# Nanobody design against a VacJ-like protein

The target was a VacJ-like protein from Neisseriaceae.

Target sequence: MYFVDRTAVVLKPTARFLEWLKSTDENMPDLTIEQLRANCSVFLVPQFDEPEAVVSYFDERYRQIFEAELAGWDIDKDKWPQDMGLKAFWEFFDIEIHDIVLNMEEAELNITPVFDNMM

Starting nanobody, numbered sequentially along the chain: QVQLQESGGGLVQAGGSLRLSCATSTHLSDLNAMAWFRQAPGKEREFVAVLNLLIGKTDYANSVKNRFTISRDNAKNTVYLQMNSLKPEDTAVYYCAASNRPRFLFLESAYGNWGQGTQVTVSS

Predicted complex (target, then binder):
Amino acid sequence: MYFVDRTAVVLKPTARFLEWLKSTDENMPDLTIEQLRANCSVFLVPQFDEPEAVVSYFDERYRQIFEAELAGWDIDKDKWPQDMGLKAFWEFFDIEIHDIVLNMEEAELNITPVFDNMM
Amino acid sequence: QVQLQESGGGLVQAGGSLRLSCATSTHLSDLNAMAWFRQAPGKEREFVAVLNLLIGKTDYANSVKNRFTISRDNAKNTVYLQMNSLKPEDTAVYYCAASNRPRFLFLESAYGNWGQGTQVTVSS
């Protein structure tokens, strides 16, 4: 069991996100917020002394994160929200911060770029 | 586990059309997604199209958008790839894949079940 030098941040979609997702397809099933939150993205970020620094970390990188989350559901950029500003980002998502991350495995993580596979 | 069988590959002239089929051993309602990937010689396997069966959405790689259409027939537990306006650069082995993951369905790593592939050759 190994201590990880990262903070885990769960990015939780809101009702505003669900509203957007339903707008991308007229034939969308009656999806609930609970179903949407059943498998949230977890971001490994640097460890910070205060939770406000985690918010600032996301503020500085929000566009990339916003685009990754939207692409995870619909890669057609024509379907993405017209307003993708910082205020919109925080209307679409809440965060949940977990400072203790423990790795049970000896093997190194395998990693793959998210955006290189979109082409 | 889920068994996938592709069919419908072949030789076609540029500008032509072809329809690929992928039959599954299970009901489509038991899956979250069905997708097509392709691999040209000397290249990495790349995403082509996906049908998210959970929410009913389709997505396409930019290189095939508006030329290829993914669809399904629930009664036959089969997914199709209609390929129109084919180009020589569409020449590849086409693979069908199935996943129970809800998101990032353009990633190869999202898929645990693969067919053996069918060759599509587009001549100029």

All structures and outcomes here were computed, and none was confirmed by experiment.

## Step 1: Lys57, Arg103 and Phe104

Swapping Lys57 to Phe, Arg103 to Trp and Phe104 to Thr in the binder produced far looser predicted binding than the starting design. In CDR2, Lys57 had formed a salt bridge with target Asp74. In CDR3, Arg103 had paired with target Glu69, and Phe104 had rested against target Ala68, Gly72 and Val114. The variant could not be placed reliably on the target, so no single swap could be blamed.

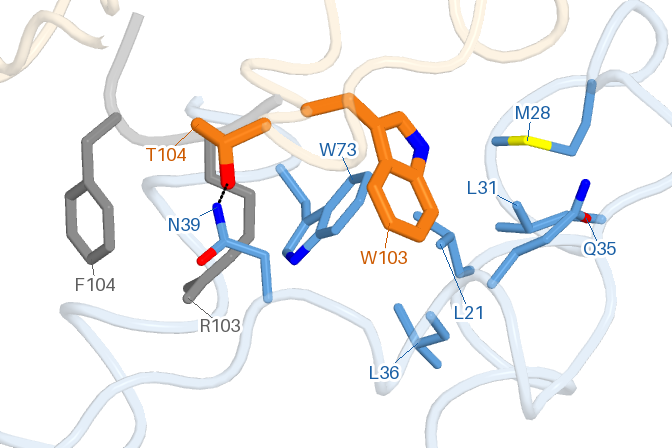
Arg103 to Trp and Phe104 to Thr with target Met28, Asn39 and Trp73, showing old side chains in gray, new ones in orange and target residues in blue. Throughout, dashed lines are the polar contacts of just the one model drawn; some don't hold up in repeat predictions, and the text doesn't count them.

## Step 2: Asp59, Arg103 and Phe106

Benchmarked against the starting design, the variant with Asp59 to Asn, Arg103 to Ser and Phe106 to Ile ranked far lower for predicted binding. Asp59 had lain against target Asp74 and Ile75, and Phe106 against target Ile75, Val114, Asn117 and Met118. Serine could not replace the charge of Arg103, but without a trustworthy complex the cause stayed uncertain.

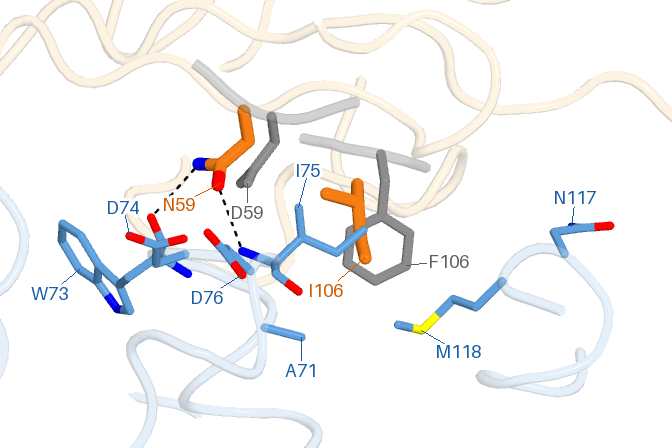
Asp59 to Asn and Phe106 to Ile with target Asp74, Ile75, Asn117 and Met118.

## Step 3: Phe104

For the Phe104 to Leu variant, predicted binding deteriorated. Leucine only grazed target Ala68 and Gly72, losing the contact with target Val114 and the backbone hydrogen bond to Gly72. These small helix residues probably leave a shallow surface that a flat ring covers better than a branched chain.

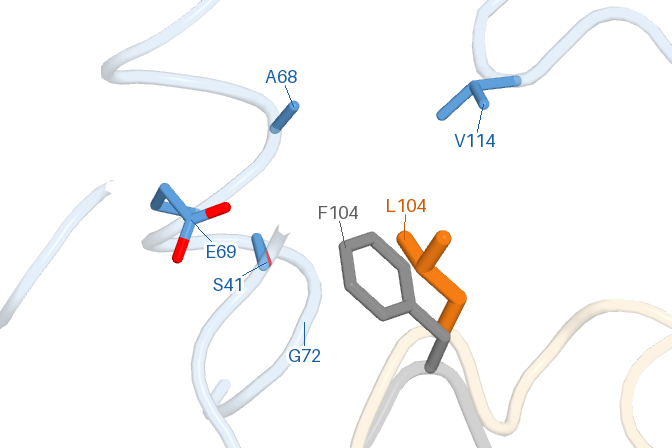
Phe104 to Leu with target Ala68, Gly72 and Val114.

## Step 4: Arg103

The predicted effect of Arg103 to Gly on binding was a reduction. Arginine had formed the salt bridge with target Glu69, hydrogen-bonded to target Ser41 and the Asn39 backbone, and leaned on target Trp73. Glycine kept none of this, and the neighbouring binder Phe104 lost its hydrogen bond to target Gly72. The long, positive side chain appeared to anchor CDR3.

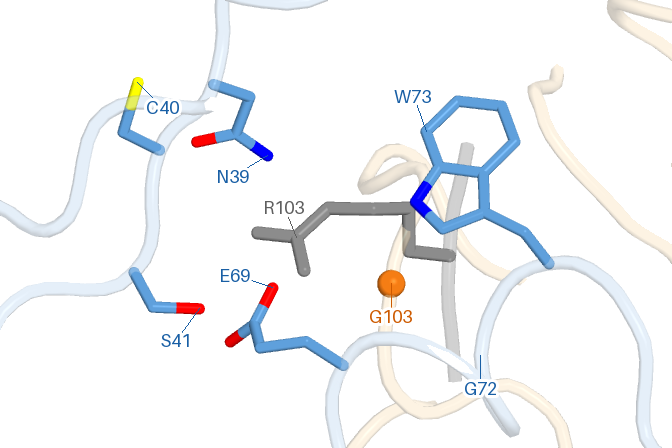
Arg103 to Gly with target Asn39, Ser41, Glu69 and Trp73.

## Step 5: Phe106

For Phe106 to Leu, predicted binding was about steady. Leucine held on to target Ile75 but gave up target Val114, Asn117 and Met118. Fresh contacts from binder Leu54 to target Leu31 and from binder Pro102 to target Trp73 may have compensated. The starting design remained the best design so far.

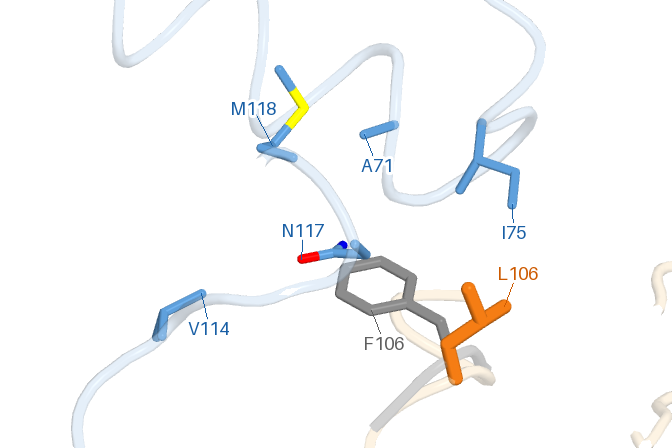
Phe106 to Leu with target Ile75, Val114, Asn117 and Met118.

## Step 6: Phe104

Phe104 to Ser, compared with the starting design, produced looser predicted binding. Serine preserved the backbone hydrogen bond to target Gly72 but lost the ring's packing against target Ala68, Gly72 and Val114. That bond alone was apparently not enough.

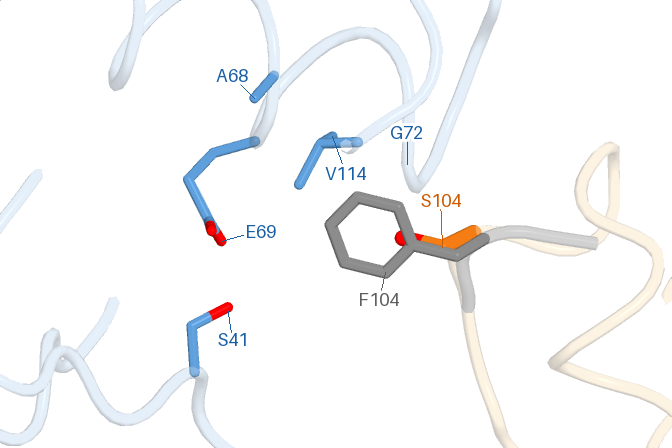
Phe104 to Ser with target Ala68, Gly72 and Val114.

## Step 7: Asp59

Benchmarked against the starting design, the Asp59 to Asn variant ranked higher for predicted binding. The binder's aspartate had sat close to target Asp74, placing like charges together. The similarly sized, neutral asparagine hydrogen-bonded to Asp74 instead, while keeping the packing and the bond to the target Ile75 backbone. Turning repulsion into a hydrogen bond probably explained the gain, and suggested that this swap had not driven the drop in step 2. This variant became the best design so far.

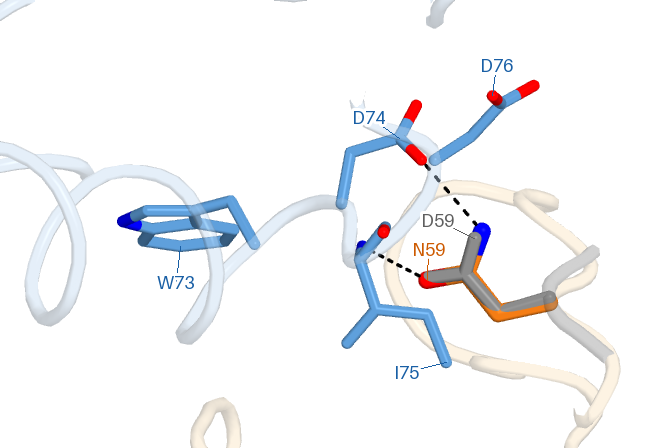
Asp59 to Asn with target Asp74 and Ile75.

## Step 8: Ile55, Arg103 and Phe106

With Ile55 to Arg, Arg103 to Gly and Phe106 to Gly, predicted binding deteriorated sharply from the best design so far. No dependable binding geometry emerged. The swaps put a charge where Ile55, in CDR2, had met the hydrophobic target residues Met28 and Trp73, and stripped out large CDR3 side chains. Gly103 had already hurt on its own, but each swap's share was unclear.

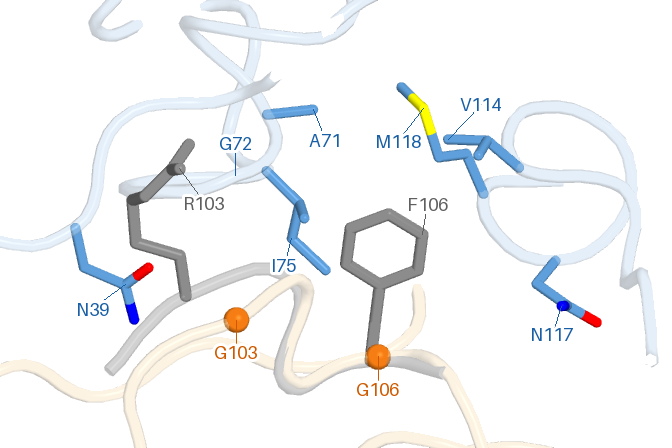
Arg103 to Gly and Phe106 to Gly, with the variant laid onto the earlier design's pose, beside target Asn39, Ile75 and Met118.

## Step 9: Phe104

The predicted effect of Phe104 to Arg on binding was a large reduction. Like serine, arginine retained only the backbone bond to target Gly72, and binder Asn59 also lost its hold on target Asp74. A flexible, charged chain seemed a poor match for the nonpolar surface the ring had covered.

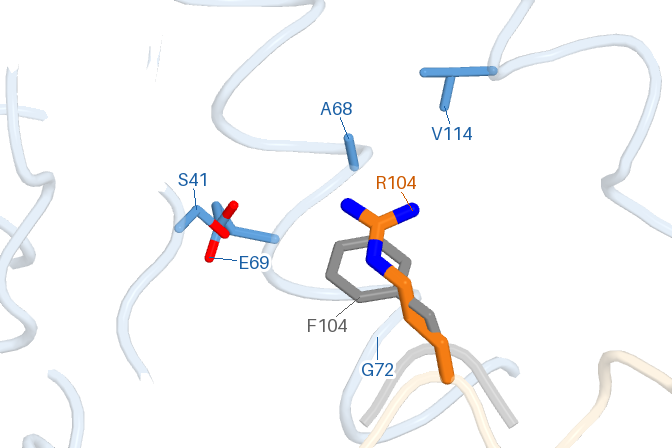
Phe104 to Arg with target Ala68, Glu69, Gly72 and Val114.

## Step 10: Lys57, Asn59 and Phe104

For Lys57 to Arg, Asn59 to Ile and Phe104 to Tyr together, predicted binding was far lower. Isoleucine could not offer the side-chain hydrogen bond that Asn59 had made to target Asp74, and tyrosine added a hydroxyl to a ring that had lain on a nonpolar patch. Either might have mattered, but the modelled complex was too uncertain to tell.

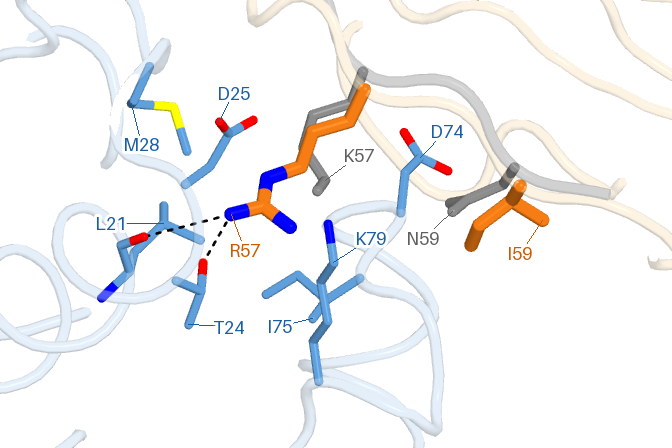
Lys57 to Arg and Asn59 to Ile with target Thr24, Asp74, Ile75 and Lys79.

## Step 11: Ile55, Asn59 and Phe106

Ile55 to Tyr, Asn59 to Lys and Phe106 to Met, compared with the best design so far, produced far looser predicted binding. Tyr55 kept target Met28 and Trp73 and also reached target Pro29 and Leu31. However, Lys59 lost the hydrogen bonds to target Asp74 and Ile75 without forming a salt bridge, and Met106 kept target Met118 but left Ala71 and Ile75. Framework Phe47 of the binder also came away from Ile75. The losses around that target loop may have outweighed the added packing.

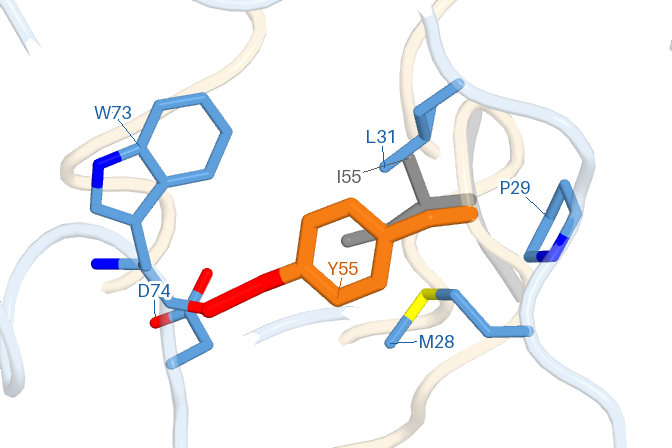
Ile55 to Tyr with target Met28, Pro29, Leu31 and Trp73.

## Step 12: Arg103

Benchmarked against the best design so far, the Arg103 to Lys variant ranked about equally for predicted binding. Lysine reproduced the salt bridge with target Glu69, the hydrogen bonds to target Asn39 and Ser41, and the packing against target Gly72 and Trp73. The site seemed to need a positive charge on a long chain, whichever residue supplied it. The swap was not kept at this step.

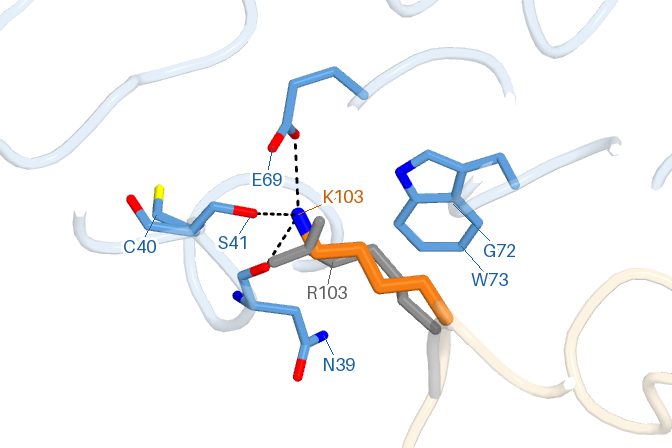
Arg103 to Lys with target Asn39, Ser41, Glu69 and Trp73.

## Step 13: Gly56, Arg103 and Phe106

With Gly56 to Asn, Arg103 to Lys and Phe106 to Tyr, predicted binding improved. Tyr106 kept the packing against target Ala71, Ile75 and Met118 and added a hydrogen bond to the target Val114 backbone. In CDR2, Gly56 had only brushed target Asp25, and Asn56 lightly touched target Asn27 and Pro29 too. Lys103 still paired with target Glu69 but lacked the bond to target Asn39.

Since Lys103 alone had been neutral, the new tyrosine bond was a plausible source of the gain, though neither Tyr106 nor Asn56 was tried separately. All three swaps were carried forward.

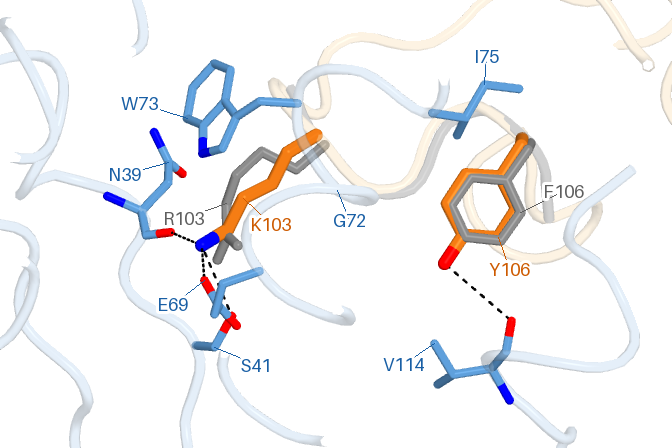
Arg103 to Lys and Phe106 to Tyr with target Ser41, Glu69, Ile75 and Val114.

## Step 14: Asn32

The predicted effect of Asn32 to Asp on binding, judged against the best design so far, was an improvement. This CDR1 position made no lasting contact with the target before or after. Binder Lys103 traded packing against target Gly72 for target Asn39, but the contacts did not explain the gain. The swap was kept.

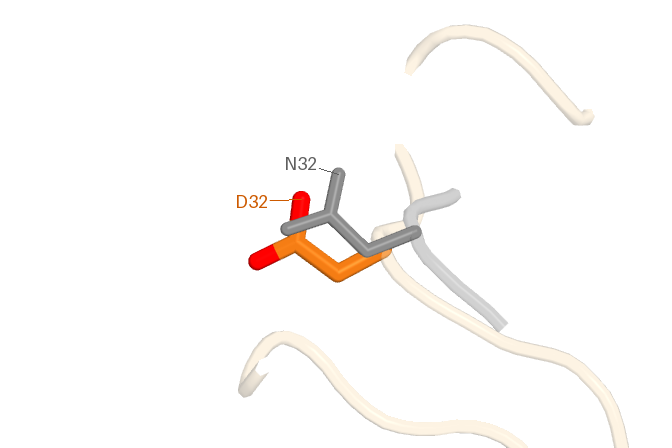
Asn32 to Asp, with no target residue close enough to be drawn.

## Step 15: Lys57

For Lys57 to Asn, predicted binding was about steady. Lysine had formed a salt bridge with target Asp74 and a hydrogen bond to target Thr24, but had also sat near the like charge of target Lys79. Asparagine lost both the attractions and the repulsion, and bonded to the target Trp73 backbone instead. These changes may have cancelled out, and Lys57 stayed.

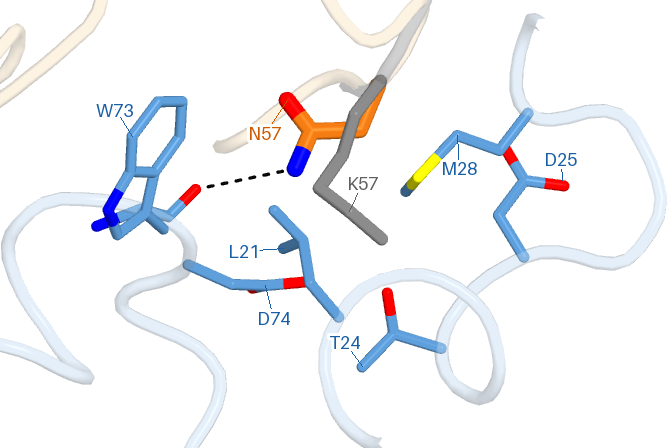
Lys57 to Asn with target Thr24, Trp73 and Asp74.

## The final design

The best design overall came from step 14 and carried Asn32 to Asp, Gly56 to Asn, Asp59 to Asn, Arg103 to Lys and Phe106 to Tyr. Its predicted binding was far better than that of the starting design, and its interface was modelled with confidence.

Final sequence: QVQLQESGGGLVQAGGSLRLSCATSTHLSDLDAMAWFRQAPGKEREFVAVLNLLINKTNYANSVKNRFTISRDNAKNTVYLQMNSLKPEDTAVYYCAASNRPKFLYLESAYGNWGQGTQVTVSS

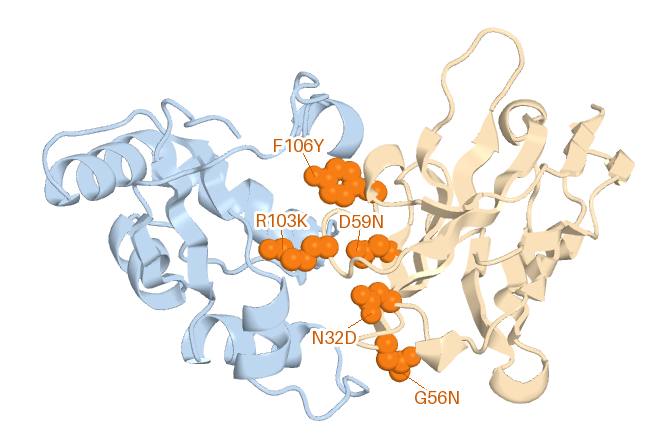
The whole final complex, with the target in pale blue, the binder in pale orange and the side chains that differ from the start as orange spheres.

## What the target wants from a binder

In CDR3, the predictions favored Phe104 lying across target Ala68, Gly72 and Val114, and a long, positive side chain at 103, either Arg or Lys, reaching target Glu69 and Ser41. Position 106 was more forgiving: Leu matched Phe beside target Ile75, while Tyr added a bond to the target Val114 backbone as part of an improved combination.

In CDR2, they favored a neutral hydrogen-bond donor, Asn59, against target Asp74 and Ile75. Ile55 supplied hydrophobic contact with target Met28, Leu31 and Trp73, though it was never varied alone. Position 57 accepted either Lys or Asn, and Asn56 arrived only alongside other swaps. Asp32 in CDR1 was favored without a visible reason.

The changes to avoid, by these predictions, were a negative charge at binder position 59, removal of the side chain at 103, and Leu, Ser or especially Arg in place of the ring at 104.